The target is a bacterial HD domain-containing protein. Its binding site lies mainly near the C-terminus, where two helices and the loop between them present hydrophobic side chains and exposed backbone.

Target sequence: MTGLPEWAIVSDKRRAHIERVVALLHRWSEAMGVDAQTQTAWRDAGWWHDALRDADEASLRAFTGDLQRPVGLLHGPAAALRLEAHGETRGDVLEAIRWHTVGNRHWTQTGRALYMADFLEPGRAFMQADRAFLADRVPDAFDAVFRQVVRLRLEWTLREGKGLNPETVELWNVVR

The starting design is a 64-residue minibinder: DEEFEVYVVDYLGSSSSKGDDVIIVIILEDGLMLLKEVDRSEVDVDDEAAVRRAARAYIRRVRQ

The predicted pose of the binder on its target:
């Protein structure tokens, strides 16, 4: 079974989140009839996106060489770099993982799918009915749901007045 | 007048060394999101009217 890489640093709760993300991506890829290569990319992006989520700050800064950005933005880049070092060459998988916390205006469908699954997986308490509704619509309205997920994540940030990322603004301006 | 939403946020790309790590975010009627960095010495970010005036001035420059 493909799963977490041996170098993963995740708690049991993080593993459960990852499994729910993978399950959504599988469900959507089946319903949409994507080809086997695409389905594999979505599954792997799901399994690997949070692989270093519970690594400590010193490790994350060492893995990325990034001493400036908030630590919560580092586990995606760190996992992508680690995957590259272990031979991963699929650009869509790497870029989905690298940017999953902030978004990327240049994403292919893989990055967009991961971003939605990360937000819409059923294990979080907030907005459960709305998120379940959106998750069910992804196969039939992929782009519209993606735009709505970007909007919802931005609205949350704007209401709190904190942590706005330039990448998220750029993504929104592409999909609005 | 074009309607817009405006928010004052912390922006992770801002330079804090100048004391203007505050951004006004403007969302236009067509959904376009604009960012304008503001200096707290020039715009009172706690004054909604001042923030809206700064936003409108910026919108005019962008929409020319």
């Amino acid at each position: 079974m493909t799963g977490l890489p041996e170098w993963a640093i995740v708690s049991d709760k993080r593993r459960a989140h990852i499994e729910r993300v993978v399950a959504l991506l599988h469900r959507w890829s089946e319903a949409m009839g994507v080809d086997a290569q695409t389905q594999t990319a979505w599954r792997d992006a799901g399994w690997w996106h949070d692989a270093l989520r519970d690594a400590d700050e010193a490790s994350l800064r060492a893995f990325t060489g990034d001493l400036q950005r908030p630590v919560g933005l580092l586990h995606g880049p760190a996992a992508a770099l680690r995957l590259e070092a272990h031979g991963e060459t699929r650009g869509d998988v790497l870029e989905a993982i690298r940017w999953h916390t902030v978004g990327n205006r240049h994403w292919t469908q893989t990055g967009r799918a991961l971003y939605m699954a990360d937000f819409l997986e059923p294990g979080r308490a907030f907005m459960q009915a709305d998120r379940a509704f959106l998750a069910d619509r992804v196969p039939d309205a992929f782009d519209a749901v993606f735009r709505q997920v970007v909007r919802l994540r931005l609205e949350w940030t704007l209401r709190e007045g904190k942590g706005l990322n330039p990448e998220t603004v750029e993504l929104w301006n592409v999909v609005r | 007048d074009e309607e817009f939403e405006v928010y004052v946020v912390d922006y992770l790309g801002s330079s804090s060394s100048k004391g203007d790590d505050v951004i006004i975010v403007i969302i236009l009627e067509d959904g376009l999101m604009l960012l304008k960095e503001v200096d707290r010495s020039e715009v009172d970010v706690d004054d909604e009217a001042a923030v809206r005036r700064a936003a409108r001035a910026y919108i005019r420059r962008v929409r020319q």

All structures and binding outcomes here are in silico predictions, not measurements.

At the start, binder residues 7 to 12, on the first strand and the following loop, lie mainly against target L158 and the stretch from G161 to P166. Binder V25, on the second strand, also meets L158. Binder residues 30 to 35, on and just before the third strand, cover target L154, V169, W172, N173 and R176.

## Variant 1: D10P

Binder D10, on the first strand, forms backbone-to-backbone hydrogen bonds with target G161 and L164. The binder with D10P is predicted to be a much stronger hit than the starting design, and the substitution is carried forward.

Proline keeps the bond to L164, loses the one to G161 and rests against target K162 and G163, while binder L12 gains contact with target N165. The ring probably holds the strand in a shape that fits this loop while adding nonpolar surface.

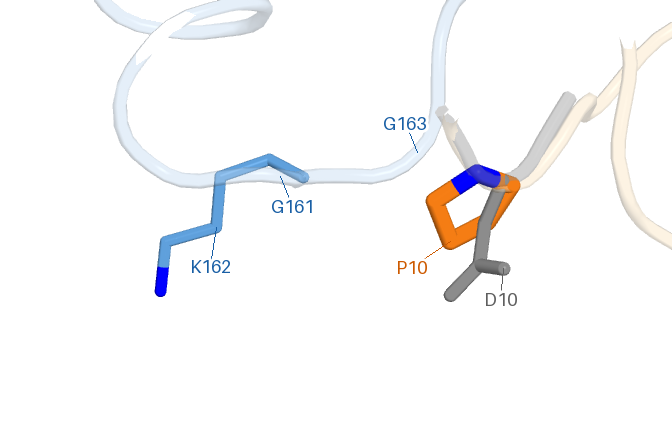
D10P beside target G161, K162 and G163, with the old side chain in gray, the new one in orange and target residues in blue. The close-ups each come from a single predicted structure, whose polar contacts are dashed; the description keeps to bonds found in a majority of the models.

## Variant 2: V9F/P10D/M33L/L35I

On the binder's first strand, V9 touches target L158 and L164, and P10 meets K162 through L164. On the third, M33 contacts target L154, V169, W172 and N173, and L35 touches V169. The V9F/P10D/M33L/L35I variant is predicted to bind far less avidly than the best design so far and is dropped.

No reliable bound arrangement emerges, so its contacts are unknown. Undoing the helpful proline is a plausible cause, as is crowding by phenylalanine, but the effects cannot be separated.

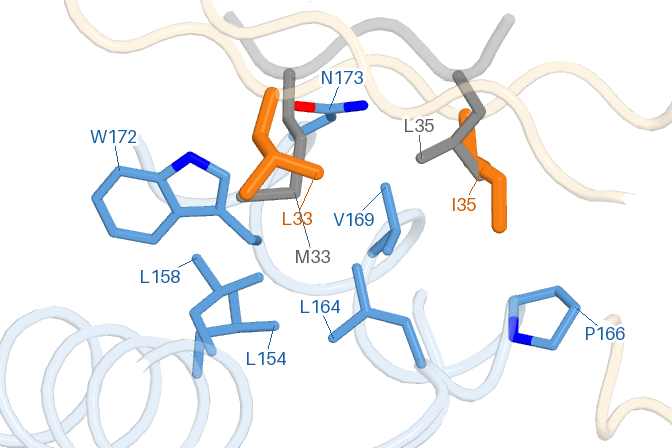
M33L and L35I among target residues including L154, V169, W172 and N173.

## Variant 3: I23Q

Consider I23Q, at a second-strand position where the binder's isoleucine only grazes target L164. It leaves predicted binding about the same and is not kept.

Glutamine hydrogen-bonds to the backbone of L164, and binder V25 gains contact with that residue. Binder V9 shifts from target L158 and L164 to K162 and G163, while P10 loses target G163. These gains and losses may cancel.

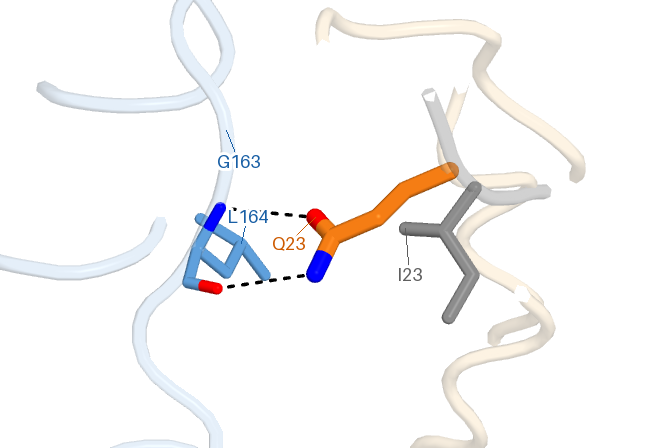
I23Q with target G163 and L164.

## Variant 4: L32E

Binder L32, on the third strand, lies against target N173 and R176. Versus the best design so far, L32E is predicted to bind worse, so leucine stays.

Glutamate still touches R176 and forms a salt bridge with it, but no longer meets N173. An ion pair must compete with water, and here it probably fails to repay the lost packing.

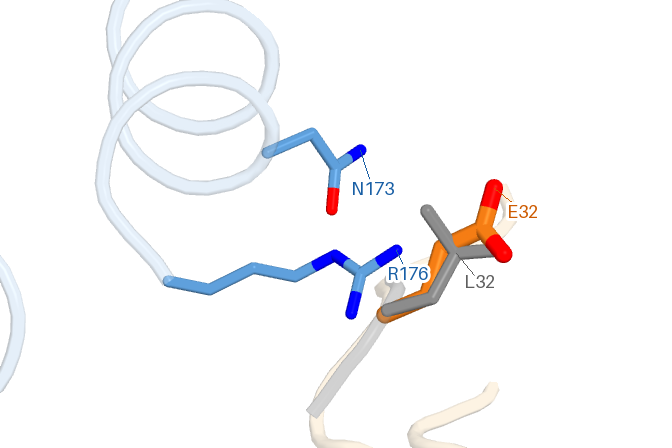
L32E with target N173 and R176.

## Variant 5: Y11R

Y11, in the loop after the binder's first strand, rests on target P166. The binder with Y11R is a far weaker predicted hit than the best design so far and is set aside.

Its placement on the target is too uncertain to assign contacts. Aromatic rings stack well on proline, and a flexible, charged arginine may replace neither that interaction nor any support tyrosine gives the binder's loop.

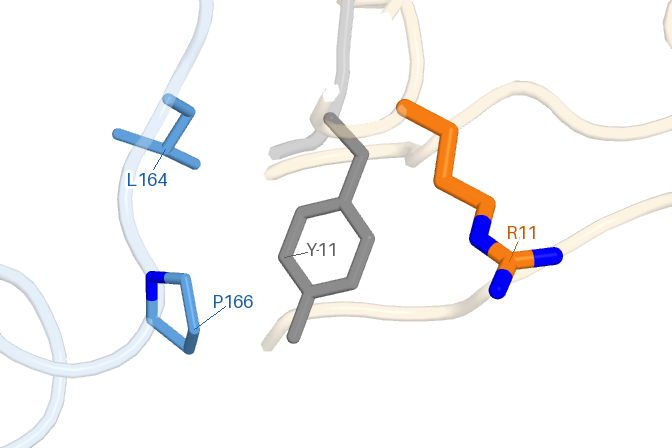
Y11R, laid onto the earlier design's pose, with target L164 and P166.

## Variant 6: G13V

G13, in the same binder loop, makes only glancing contact with target L164 and P166. The G13V variant is expected to bind much less avidly than the best design so far, and glycine is retained.

Valine adds packing against P166, so the contacts do not explain the loss. The loop may need a backbone conformation that is easy for glycine and strained for a beta-branched residue.

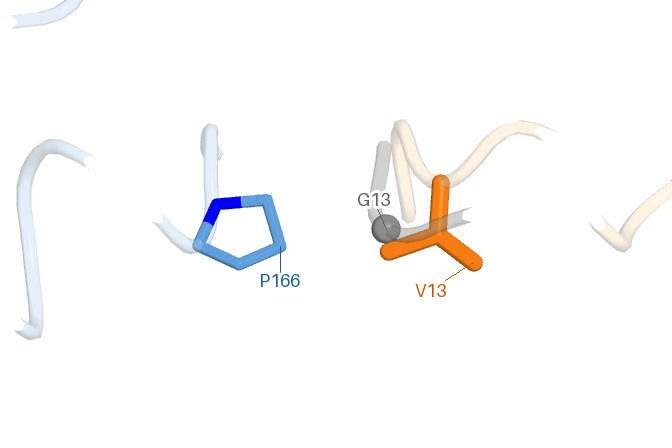
G13V with target P166.

## Variant 7: M33I

On the third strand, binder M33 sits among target L154, V169 and W172, and its backbone hydrogen-bonds to N173. The substitution M33I improves predicted binding and joins D10P in the best design so far.

Isoleucine has the same partners, so the gain is not evident from the contacts. Its branched side chain favors a strand and is less flexible than methionine, which may let it fill this hydrophobic patch at a lower entropic cost.

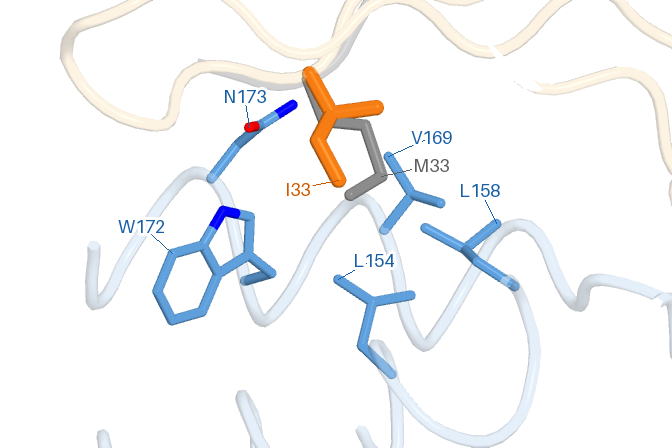
M33I with target L154, L158, V169, W172 and N173.

## Variant 8: V9T/D21R/I23Q/L32K

Binder V9 touches target L158, G161 and L164, while D21, on the second strand, has no stable target contact. Binder I23 brushes L164, and L32 lies against N173 and R176. Versus the best design so far, V9T/D21R/I23Q/L32K is predicted to bind better, and all four substitutions are carried forward.

T9 now meets target K162 and G163, and Q23 touches G163 and hydrogen-bonds to the L164 backbone. K32 keeps leucine's partners, and R21 makes no lasting contact. Elsewhere, binder S14 reaches target Q68, and binder V25 and L35 close on L164. Binder P10 loses G163 and its bond to L164, and Y11 loses P166.

The interface thus rearranges around the target loop, and no single substitution can be credited. Because I23Q alone is neutral in variant 3, any benefit from it probably depends on the other changes.

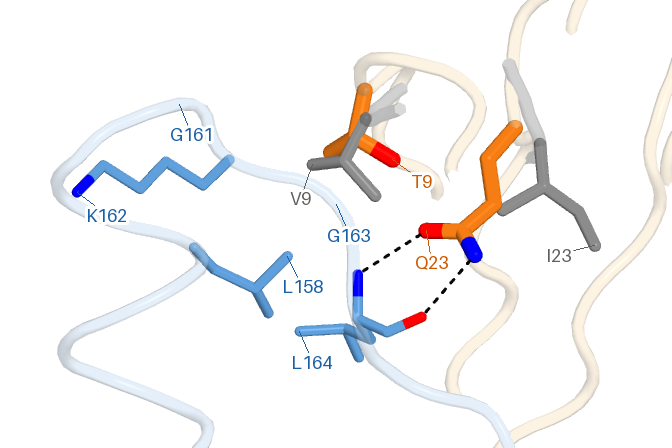
V9T and I23Q with target L158 and G161 through L164.

## Variant 9: K18R

Binder K18 is a loop residue with no persistent target contact. The binder with K18R is predicted to be a hit comparable to the best design so far and is not adopted. Arginine does not engage the target either, and it preserves the charge, which probably explains the tolerance.

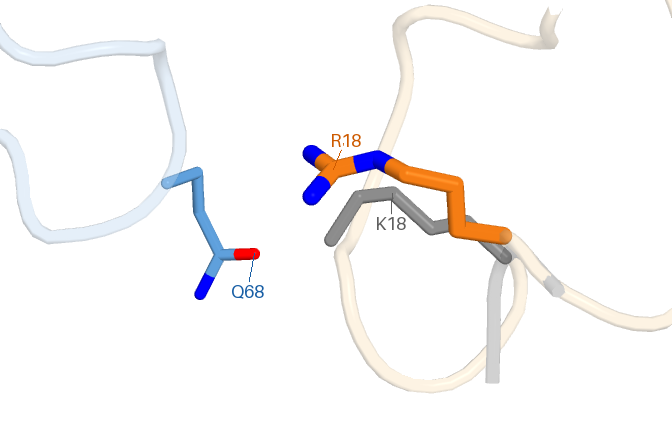
K18R with target Q68.

## Variant 10: A49D

A49 lies in the binder's helix, away from the interface. The A49D variant is expected to bind about as well as the best design so far, and alanine stays. Aspartate also finds no target partner, so its charge is presumably too distant to matter.

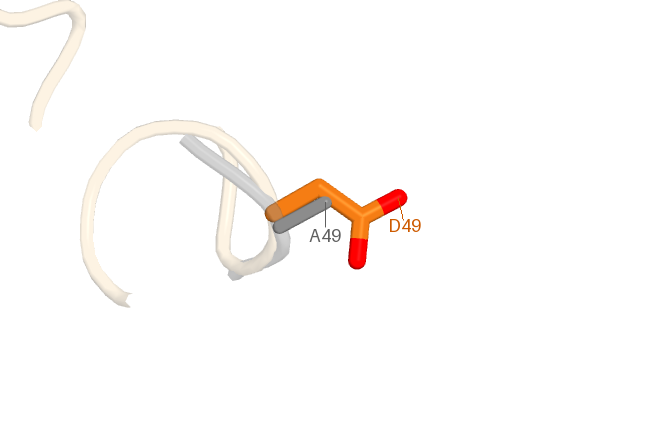
A49D, with no target residue close enough to be drawn.

## Variant 11: S17A

Consider S17A, at a binder loop position that has no steady hold on the target. It leaves predicted binding essentially alone and is not kept. Alanine adds no contact, and the serine hydroxyl appears dispensable.

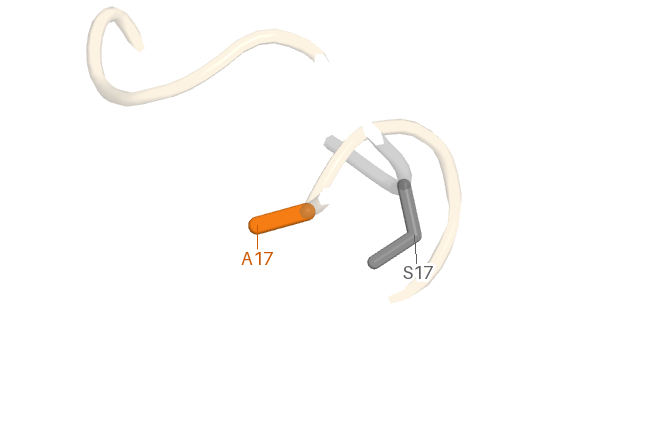
S17A, with no target residue near enough to show.

## Variant 12: D30G

Binder D30, in the loop before the third strand, engages target R176 through a salt bridge and a backbone hydrogen bond. Versus the best design so far, D30G is predicted to bind about equally well, and aspartate remains.

Glycine loses the salt bridge but keeps the backbone bond. As with L32E, pairing a negative charge with R176 seems to be worth little.

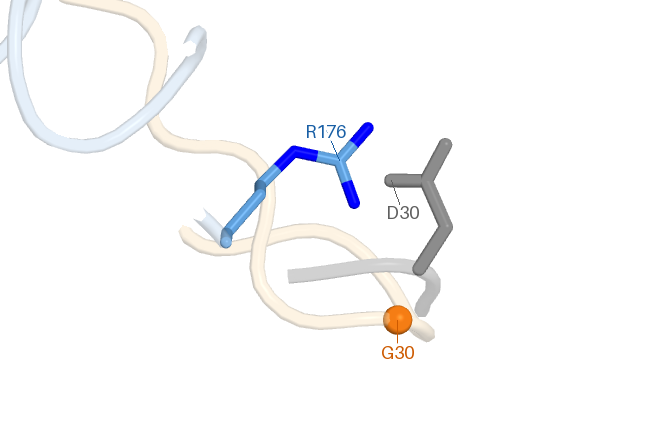
D30G with target R176.

## Variant 13: G31N

G31, on the binder's third strand, hydrogen-bonds through its backbone to target W172. The binder with G31N is computed to be on a par with the best design so far and is not taken forward. Asparagine keeps this bond and adds nothing, consistent with a position that works through its main chain.

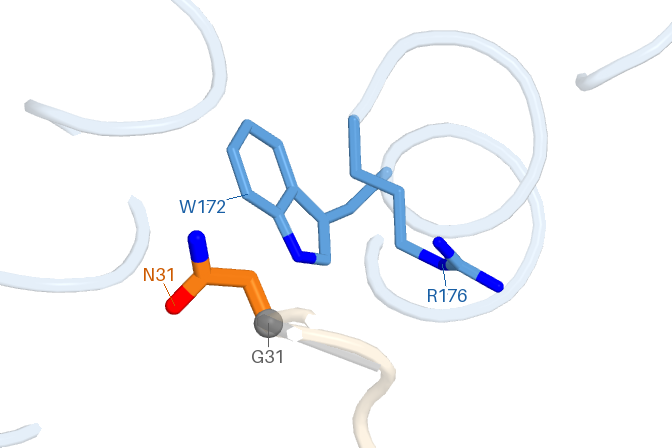
G31N with target W172 and R176.

## Variant 14: Y7F/L12F/D30N/I33A

Binder Y7 touches target L158, L12 lies along G163 to N165, and D30 pairs with R176. Binder I33 now packs against target L164, V169 and W172, with its backbone bonded to N173. The Y7F/L12F/D30N/I33A variant is predicted to bind less avidly than the best design so far and is discarded.

F7 keeps L158, and N30 keeps the backbone bond to R176 without the salt bridge. F12 loses leucine's contacts and only skims target P70, while A33 retains just V169 and the N173 bond. Lost packing at positions 12 and 33 is the likeliest cause, although neither substitution is tested alone.

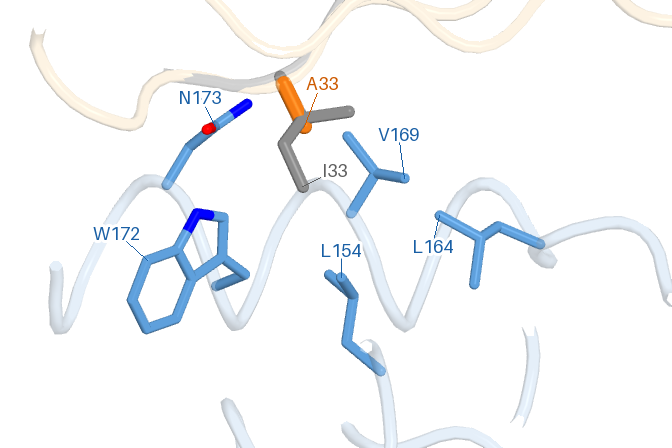
I33A with target L154, L164, V169, W172 and N173.

## Variant 15: P10S/S15V/D30R/I33L

Binder P10 rests on target K162, and the loop residue S15 lightly touches target Q68. Binder D30 pairs with R176, and I33 sits against L164, V169 and W172. Together, P10S/S15V/D30R/I33L worsen predicted binding, and none is kept.

S10 forms a backbone-to-backbone bond with target G161, and V15 grazes target L67 and Q68. R30 keeps its backbone bond but places a positive charge beside R176. L33 trades L164 for L154 and keeps the other partners. Binder Y7, T9 and S14 lose target L158, G163 and Q68, respectively. A looser first strand, charge repulsion and the altered shape at position 33 could each contribute.

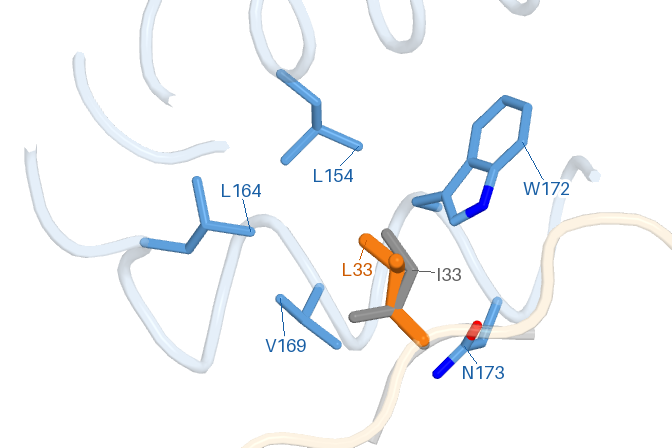
I33L with target L154, L164, V169, W172 and N173.

## Variant 16: S14H

The binder loop residue S14 touches target Q68. Versus the best design so far, S14H is modelled to bind about as well, and serine stays. Histidine makes the same contact, suggesting that this edge of the site has room for a larger residue but does not reward it.

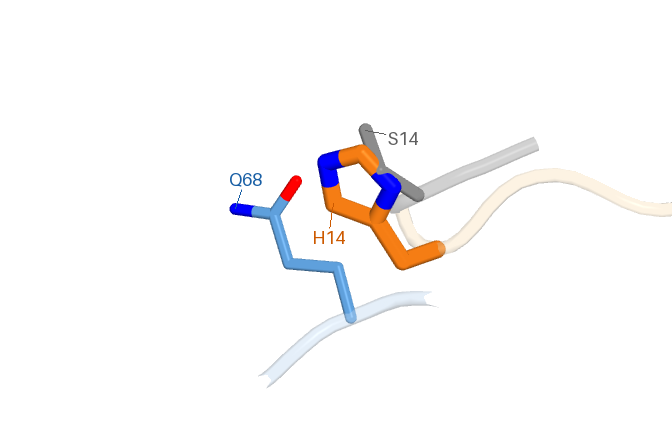
S14H with target Q68.

## Variant 17: Q23L

Binder Q23 lies against target G163 and hydrogen-bonds to the L164 backbone. The binder with Q23L is predicted to be a much weaker hit than the best design so far, so glutamine is retained.

Leucine cannot make that side-chain bond and scarcely reaches L164. Binder T9 also loses G163, and L35 loses L164. Since nonpolar isoleucine and glutamine perform alike in variant 3, the bond may matter mainly in the rearranged interface, or leucine's shape may fit poorly here.

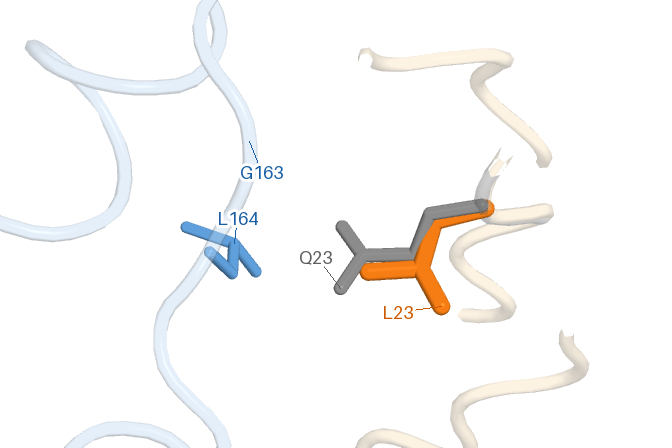
Q23L with target G163 and L164.

## Final design

The best design overall is variant 8, which carries V9T/D10P/D21R/I23Q/L32K/M33I relative to the start. It is predicted to bind far better than the starting design, and its interface is modelled with confidence.

Final sequence: DEEFEVYVTPYLGSSSSKGDRVQIVIILEDGKILLKEVDRSEVDVDDEAAVRRAARAYIRRVRQ

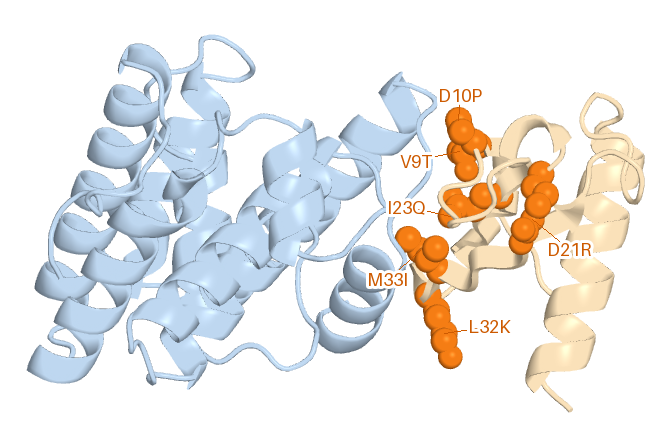
The whole final complex, with the target in pale blue, the binder in pale orange and side chains that differ from the start as orange spheres.

## What the target wants from a binder

Along the target loop from K162 to N165, the predictions favor proline at binder position 10 and, in the final setting with T9, a hydrogen-bonding glutamine at 23. Binder L12 covers the same loop. On the hydrophobic patch of target L164, V169 and W172, they favor isoleucine over methionine at 33, with binder Y7, V25 and L35 supplying nonpolar packing nearby. Backbone bonds from binder positions 30, 31 and 33 hold target R176, W172 and N173, and position 32 suits leucine or lysine, which reach both N173 and R176.

The predictions disfavor arginine in place of binder Y11, valine in place of G13, leucine at 23 and glutamate at 32. Phenylalanine at 9 or 12, arginine at 30 and alanine or leucine at 33 are suspect, though only from combined substitutions. The single changes tried at 14, 17, 18, 30, 31 and 49 make little difference. Overall, the predictions favor a well-shaped backbone, close packing and hydrogen bonds involving the main chain over salt bridges to target R176.